# An antibody Fv against the helical face of a YlbF family regulator

A tyrosine stood at the centre of this site, offering a hydroxyl for hydrogen bonding and a ring for nonpolar side chains to lean on. It belonged to the target, a YlbF family regulator from Caldilineaceae. All structures and binding outcomes here came from calculation, not from experiment.

Target sequence: MTTGRQNDSRRALQLVMRHCAALQRWQLSRLYREDAHFREICRHYAICVDMQNKYARDSHTLEARRFQAQYEDLMKSLMAEVLAMVVSTETGGNSDGAQGHSRHG

Starting Fv: VH: EVQLVQSGAEVKKPGESLKISCRGSGYDFGQFNVGWVRQMPGKGLEWMGIILPQISLIRYSPSFQGQVTISADKSINTAYLQWSSLKASDTAMYYCARVQMPSGTGYLYIDYWGQGTLVTVSS VL: DIQMTQSPSSLSASVGDRVTITCRASQSISSALNWYQQKPGKTPKLLIYAASTLQSGVPSRFSGSGSGTDFTLTISSLQPEDFATYYCQQGLVWSSLSFGQGTKVEIK

This is the structural model for those sequences.
């Protein structure tokens, strides 16, 4: 029997949170509740973890190692998107509105 | 033998919708990325976006985000590129591509190309 | 997004000449650089991937070098069948595999 019957939405968030700093956990939980795109990123991340584990169990072939590496790279790409969303949320509170031309000197 | 076979040439009017296809064969279709590349008449190659069909993970080049839809149906080994409303500026050759990575590096490259689908949009 | 800039945009050379085409990335891509050949009216063809690895079936007169941001495609002795446009492409970022603008090589 497959483990696909479990509620992957809660697991998906937990998998993403494992690779983030503890200070970001609240922000990630808020994004998960409020942003459908973030929920899809988490879902895809969890799928990539499962696919990587599948091919790790069968790592004796060159093909299986290639697929494992592909999912590892996708996980890194998805995590980079997560971190970019966290940074965007933090800067949405805006530190300084008069920043426009200060660079010119 | 790995093959990517695209749907035939299209002649359309501005405002019409279009969905072109790319069928892969001779490999595990769902596990390889499919890319889409545009080439306007007399111009260079432009990356449009990519899908990994097994998990329906899609990303678009910024220039094409919101301009086209990439999708796949892995049950029939087919990827799609779709417009909801064509413009004359969409006149181009469109290639699908199988994207592979070398073992252990994670670097990506196109190893097989579809034959292209010419789309002509004219009033 | 990683911008890829090729130089020159076109060149003319004689059969037997050594031809060099350069590609610059706007940020480091390590060795994740691919080269493609497109002959007039034809589908593009992979020549080189991972900066310097020659694709199977590609003549040994083609070679690639570079890492980081600066890359070179070299044709050691230009042949009549090498009349084509050549494109570089970065292969590092899964979500955006951008191409250079192309270099047209004309045979005199």
């Amino acid at each position: 029997m497959t483990t696909g019957r479990q509620n992957d939405s809660r697991r998906a968030l937990q998998l993403v949170m494992r690779h983030c700093a503890a200070l970001q956990r609240w922000q990630l939980s808020r994004l998960y509740r409020e942003d459908a795109h973030f929920r899809e990123i988490c879902r895809h991340y969890a799928i990539c973890v499962d696919m990587q584990n599948k091919y790790a169990r069968d790592s004796h072939t060159l093909e299986a190692r290639r697929f494992q590496a592909q999912y590892e790279d996708l996980m890194k790409s998805l995590m980079a998107e997560v971190l970019a969303m966290v940074v965007s949320t933090e800067t949405g509170g805006n530190s300084d509105g008069a920043q426009g031309h200060s660079r010119h000197g | 033998e790995v093959q990517l076979v695209q749907s035939g040439a299209e002649v359309k009017k501005p405002g019409e919708s279009l969905k072109i296809s790319c069928r892969g064969s001779g490999y595990d279709f769902g596990q390889f990325n499919v890319g889409w590349v545009r080439q306007m008449p007399g111009k260079g190659l432009e990356w449009m976006g990519i899908i990994l069909p097994q998990i329906s993970l899609i990303r678009y080049s910024p220039s094409f985000q919101g301009q086209v839809t990439i999708s796949a149906d892995k049950s029939i080994n087919t990827a799609y590129l779709q417009w909801s409303s064509l413009k004359a500026s969409d006149t181009a050759m469109y290639y699908c591509a199988r994207v592979q990575m070398p073992s252990g590096t994670g670097y990506l490259y196109i190893d097989y190309w579809g034959q292209g689908t010419l789309v002509t949009v004219s009033s | 997004d990683i911008q890829m800039t090729q130089s020159p945009s076109s060149l003319s050379a004689s059969v037997g000449d050594r031809v060099t085409i350069t590609c610059r990335a706007s940020q480091s891509i390590s060795s994740a650089l691919n080269w493609y050949q497109q002959k007039p009216g034809k589908t593009p063809k992979l020549l080189i991937y991972a900066a310097s690895t020659l694709q199977s079936g590609v003549p040994s007169r083609f070679s690639g070098s570079g890492s980081g941001t600066d890359f070179t495609l070299t044709i050691s002795s230009l042949q009549p069948e090498d009349f084509a446009t050549y494109y570089c492409q970065q292969g590092l970022v899964w979500s955006s595999l951008s191409f250079g603008q192309g270099t047209k090589v004309e045979i005199k």

Numbering ran sequentially along each chain, not by an antibody scheme. The tyrosine, target Y71, lay against heavy-chain L52 and I55 and hydrogen-bonded to heavy-chain Q31. A script chose the mutations, and each mutant was compared with the incumbent, the best design up to then.

## CDR-H1 and the tip of CDR-H3

Predicted affinity decreased with heavy-chain Q to L at position 31. The glutamine had hydrogen-bonded to target Y55 and Y71, reached Q70 through a backbone hydrogen bond, and rested against Y55 and F67. Leucine, lacking an amide, kept only the F67 contact. Heavy-chain Q54 took over the tyrosine bonds in a shifted pose, apparently without making up the loss.

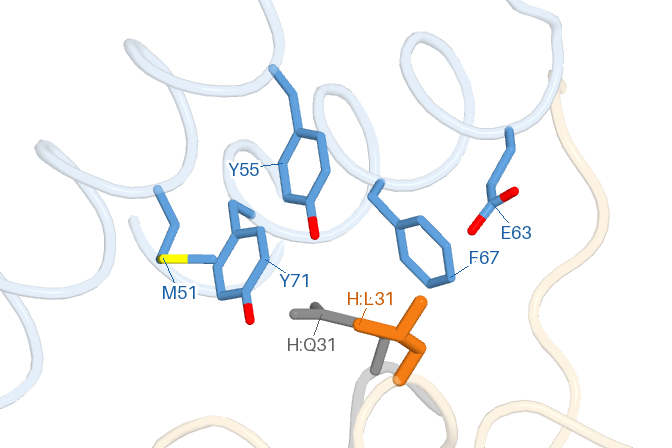
Heavy-chain Q to L at position 31 near target Y55, F67 and Y71, with the old side chain gray, the new one orange and target residues blue. Here and below, any dashes link polar atoms that lie close in one sampled model; the text counts only contacts that most of the models share.

Heavy-chain Q to S at position 31 and G to L at position 106, with light-chain V to D at position 93, were strongly disfavored by the calculation. Heavy-chain G106 had only grazed target D73, and light-chain V93 had no persistent contact. Serine was probably too short to replace the glutamine's bonds, but no reliable pose emerged and the effects could not be separated.

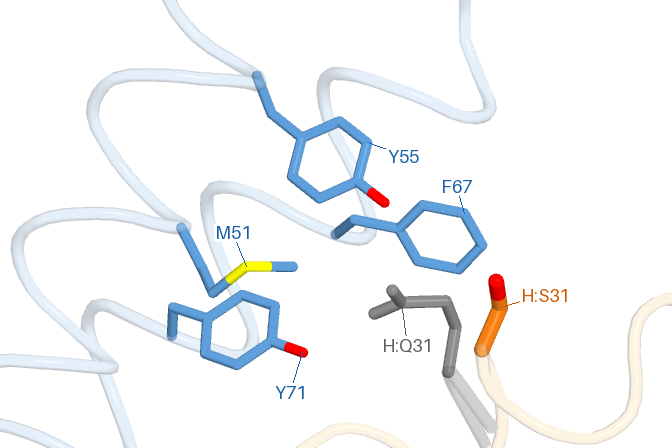
Heavy-chain Q to S at position 31, laid onto the earlier pose, with target Y55, F67 and Y71.

Heavy-chain S to R at position 103 was predicted to destabilize the complex. Serine had brushed target L62 and R66, whereas arginine merely skimmed D73, without a salt bridge. The cost may have come from the accompanying shift, which loosened heavy-chain Q31 from target Y55 and heavy-chain L57 from target L74.

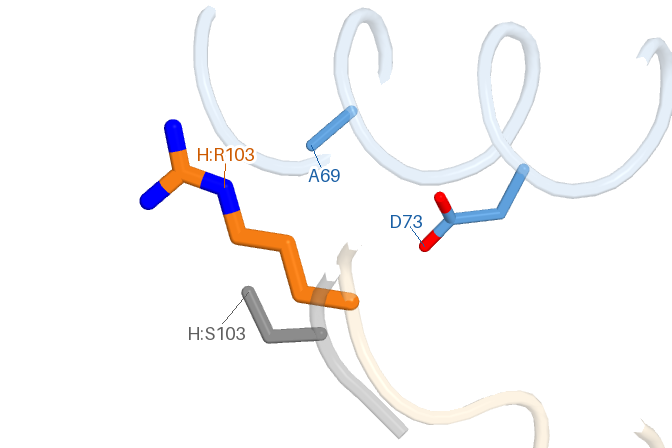
Heavy-chain S to R at position 103 near target A69 and D73, with the old binder laid onto the new pose.

Combining heavy-chain Q to I at position 31, L to S at position 57 and S to D at position 103 sharply decreased predicted affinity. This removed the tyrosine-binding amide and a leucine that had covered target H44, L74 and L78. Either loss could have mattered, but the mutant could not be placed with confidence.

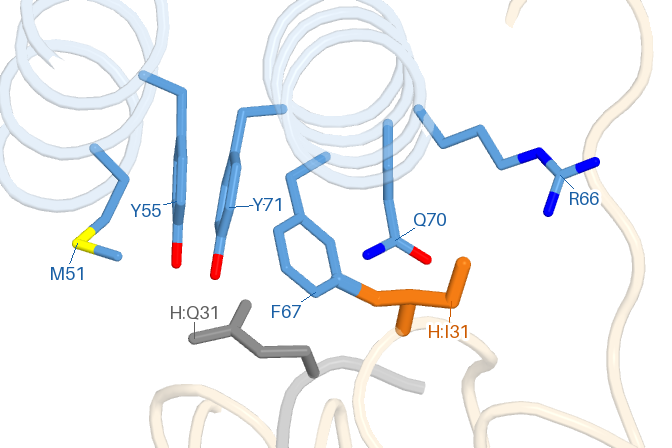
Heavy-chain Q to I at position 31 with target Y55, F67, Q70 and Y71.

## CDR-H2 beside H44 and Y71

The calculation strongly disfavored heavy-chain I to E at position 55. Isoleucine had nestled among target H44, I47 and Y71, its backbone hydrogen-bonded to H44. Glutamate instead lay against M51 and Y71 and bonded to the latter, while the pose moved and heavy-chain Q31 lost its tyrosine bonds. A carboxylate seemed poorly suited to this largely nonpolar pocket.

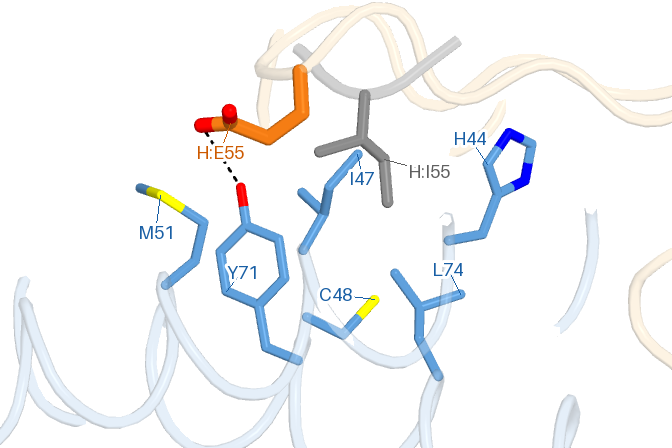
Heavy-chain I to E at position 55 among target H44, I47, M51 and Y71.

Heavy-chain T in place of I at position 55 was also predicted to destabilize the complex greatly, and gave no dependable pose. Threonine kept the branched shape but was smaller and carried a hydroxyl, suggesting that the pocket needed nonpolar character as well as shape.

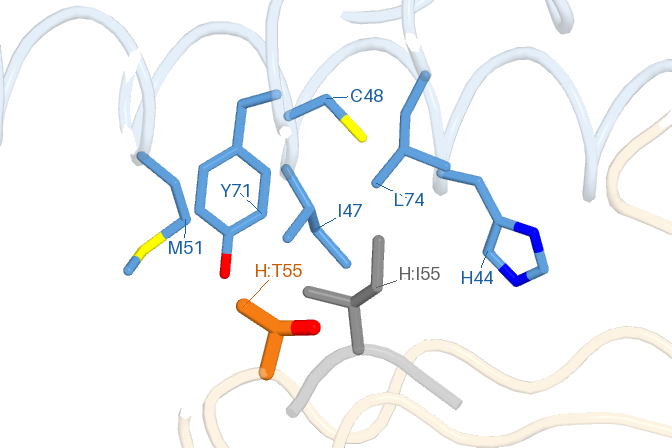
Heavy-chain I to T at position 55 among target H44, I47 and Y71.

With heavy-chain Q to S at position 54, predicted affinity fell steeply. Glutamine had only lightly touched target M51 and Y71, and serine gained a hydrogen bond to Y71. Yet the binder shifted and heavy-chain Q31 lost its bonds to target Y55 and Y71, so the new bond may have displaced a better arrangement.

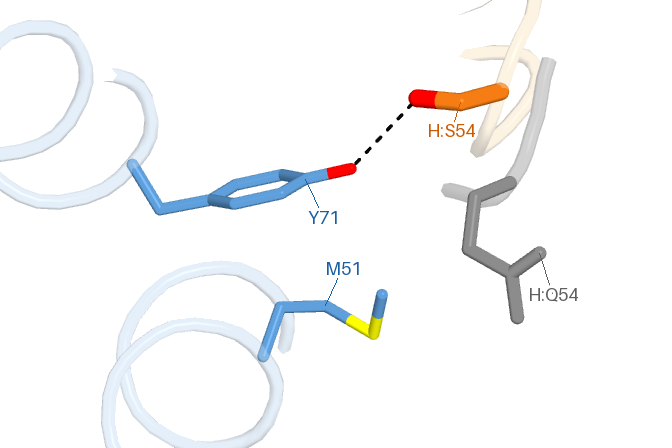
Heavy-chain Q to S at position 54 beside target M51 and Y71.

## CDR-H3 and R66

Heavy-chain Q to L at position 100 increased predicted affinity, and this mutant became the incumbent. Where glutamine had hardly reached target R66, leucine settled against it. Arginine has an aliphatic stem beneath its charged tip, which plausibly gave the leucine a surface to cover.

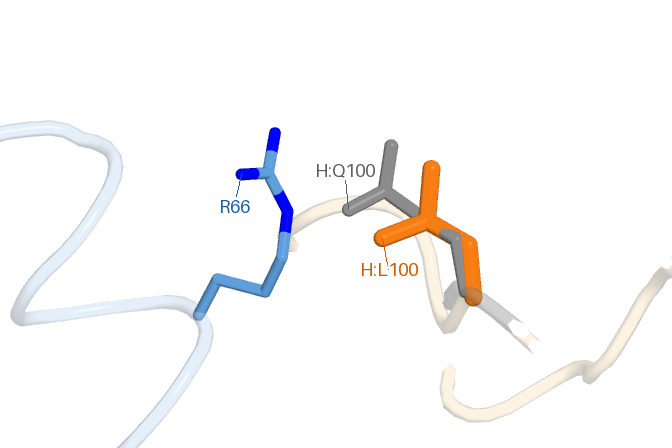
Heavy-chain Q to L at position 100 beside target R66.

Changing that heavy-chain residue again, L to D at position 100, was heavily disfavored by the calculation. Although aspartate might have been expected to pair with target R66, it held no lasting contact, and heavy-chain Q31 lost its tyrosine bonds as the pose shifted. Nonpolar contact apparently served better here than opposite charge.

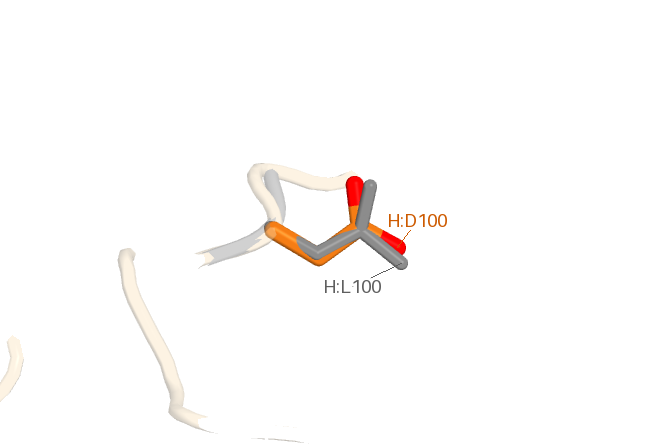
Heavy-chain L to D at position 100, with the old binder laid onto the new pose and no target residue close enough to draw.

## CDR-H2 from E81 to Y71

A large decrease in predicted affinity followed heavy-chain R to E at position 59. Arginine had formed a salt bridge with target E81, which glutamate would repel. The binder adopted a different pose, with the glutamate paired to target R43 but uncomfortably near E40.

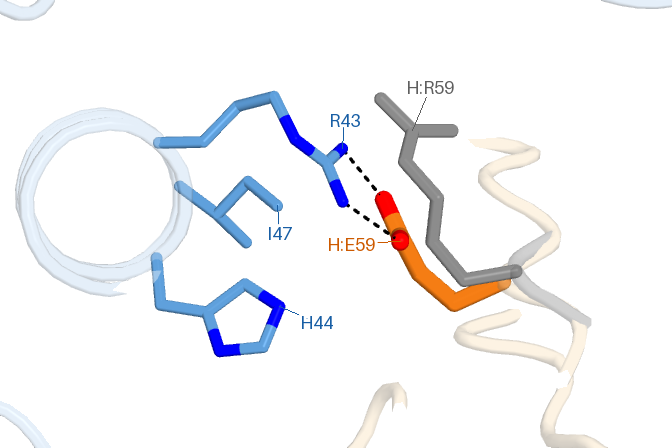
Heavy-chain R to E at position 59 near target R43 and H44, with the old binder laid onto the new pose.

Heavy-chain L to W at position 52 was predicted to destabilize the complex severely. Tryptophan kept leucine's contacts with target Q70 and Y71 and added L74. However, heavy-chain N33 and M101 came away from target Q70, and heavy-chain F32 from target F67, as though the larger ring had nudged the neighboring loops aside.

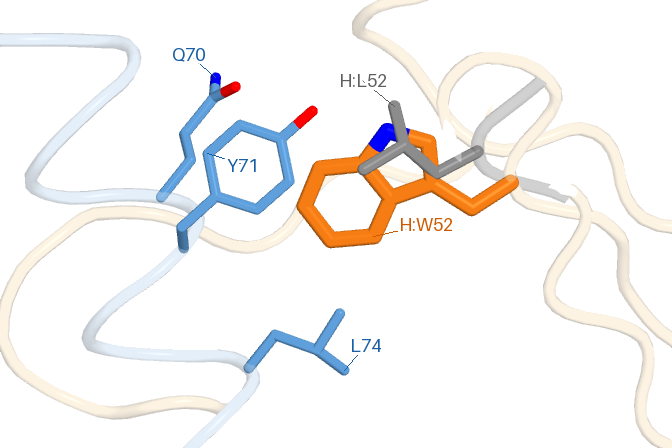
Heavy-chain L to W at position 52 against target Q70, Y71 and L74.

The calculation strongly disfavored heavy-chain I to L at position 55, L to F at position 100 and L to I at position 108 together. In a shifted pose, residue 55 traded target H44 and I47 for M51, residue 100 left target R66, and residue 108, previously free, just grazed target S77. Heavy-chain Q31 again lost its tyrosine bonds, though no single mutation could be blamed.

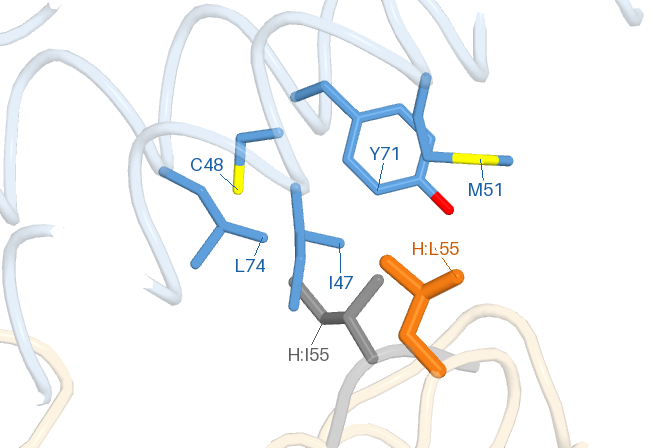
Heavy-chain I to L at position 55 among target I47, M51 and Y71.

Predicted affinity dropped markedly for heavy-chain Q to W at position 54. Tryptophan replaced glutamine's glancing contacts by spreading over target Q70, Y71 and L74, but in a different pose. Given the serine result too, glutamine may have mattered by fitting here without disturbing its neighbors.

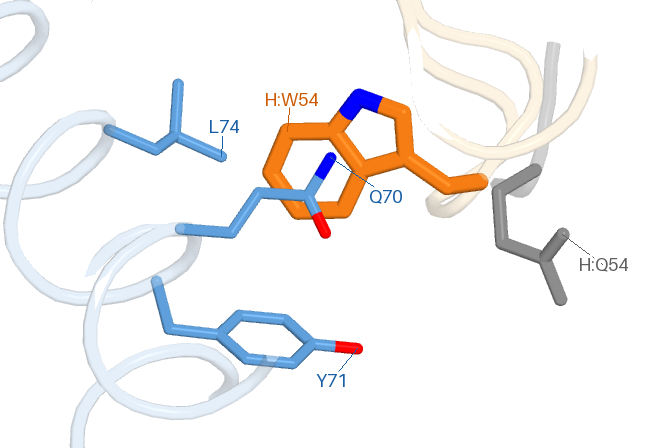
Heavy-chain Q to W at position 54 near target Q70, Y71 and L74, with the old binder laid onto the new pose.

Heavy-chain I to V at position 55, L to V at position 57 and S to D at position 103 were jointly predicted to destabilize the complex substantially. Residue 55 kept target I47 but lost Y71 and the H44 backbone bond, residue 57 still met target H44 and L74, and residue 103 lost its faint touch on target R66. These modest changes did not clearly explain so large a penalty.

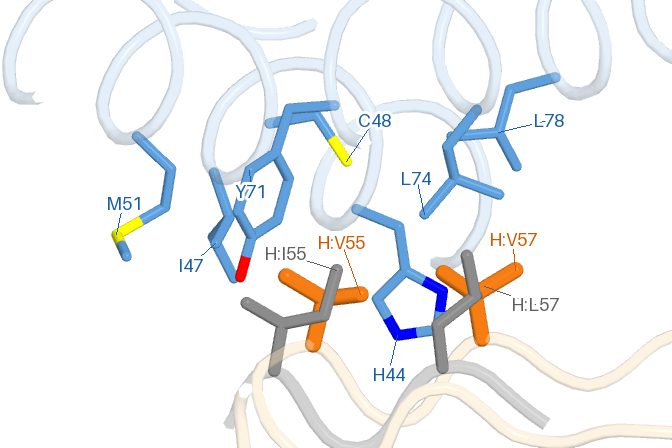
Heavy-chain I to V at position 55 and L to V at position 57, with target H44, I47, Y71 and L74.

## CDR-L3 and the H44 pocket

Heavy-chain L to N at position 108, with light-chain V to N at position 93 and S to K at position 95, was favored by the calculation, giving a new incumbent. None of the old side chains had held a steady contact, nor did the asparagines, but the lysine formed a salt bridge with target E81. As the pose adjusted, light-chain W94 hydrogen-bonded to target S77, heavy-chain M101 reached target L74, and heavy-chain I55 packed against target H44. The salt bridge was a plausible contributor, but was never tested alone.

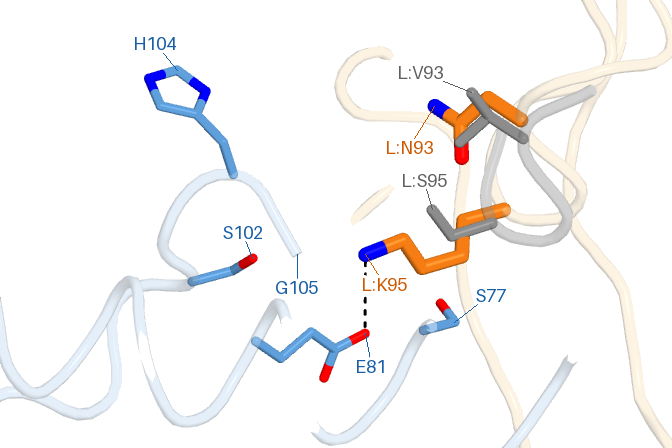
Light-chain S to K at position 95 and V to N at position 93, with target S77 and E81.

Heavy-chain I to V at position 55, now by itself, left predicted affinity essentially unchanged, and the incumbent stayed. Valine retained target H44 and I47 and picked up C48, while giving up Y71 and the backbone bond. This tolerance suggested that the earlier valine mutant had suffered from its companion mutations, although the background differed.

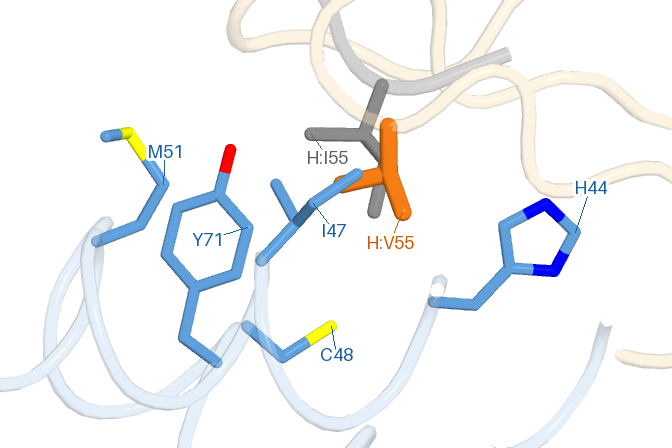
Heavy-chain I to V at position 55 among target H44, I47, C48 and Y71.

## The whole interface

The best design carried heavy-chain L100 and N108 with light-chain N93 and K95. The calculation favored it far above the start and modelled its interface with confidence.

Final Fv: VH: EVQLVQSGAEVKKPGESLKISCRGSGYDFGQFNVGWVRQMPGKGLEWMGIILPQISLIRYSPSFQGQVTISADKSINTAYLQWSSLKASDTAMYYCARVLMPSGTGYNYIDYWGQGTLVTVSS VL: DIQMTQSPSSLSASVGDRVTITCRASQSISSALNWYQQKPGKTPKLLIYAASTLQSGVPSRFSGSGSGTDFTLTISSLQPEDFATYYCQQGLNWKSLSFGQGTKVEIK

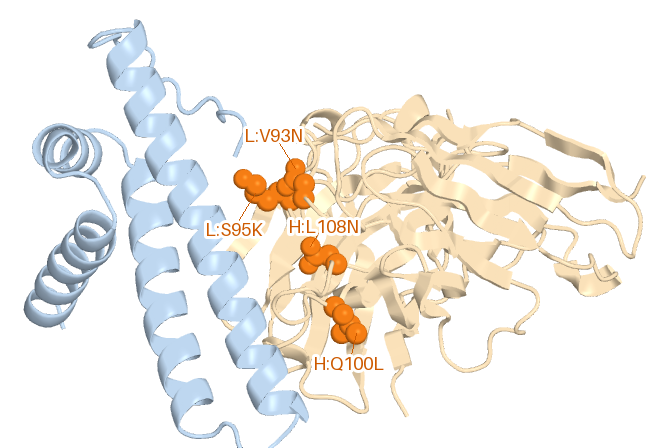
The whole final complex, with the target pale blue, the binder pale orange and side chains that differ from the start as orange spheres.

The predictions favored an amide at heavy-chain position 31 bridging target Y55 and Y71, alongside heavy-chain F32 on target R66 and F67 and heavy-chain N33 bonded to target Q70. Around target H44, I47, Y71 and L74, they favored medium-sized aliphatic side chains: heavy-chain L52, L57, M101 and isoleucine or valine at 55. Glutamine was preferred at heavy-chain position 54, and leucine at 100, though its R66 contact was not evident in the final model. Target E81 drew positive charge from heavy-chain R59 and light-chain K95, while light-chain W94 covered target L74 and S77.

On the heavy chain, the predictions argued against acids at 55, 59 and 100, threonine at 55, arginine at 103, serine at 54 and tryptophan at 52 or 54. New contacts were generally a poor trade when they displaced heavy-chain Q31 from the target's tyrosines.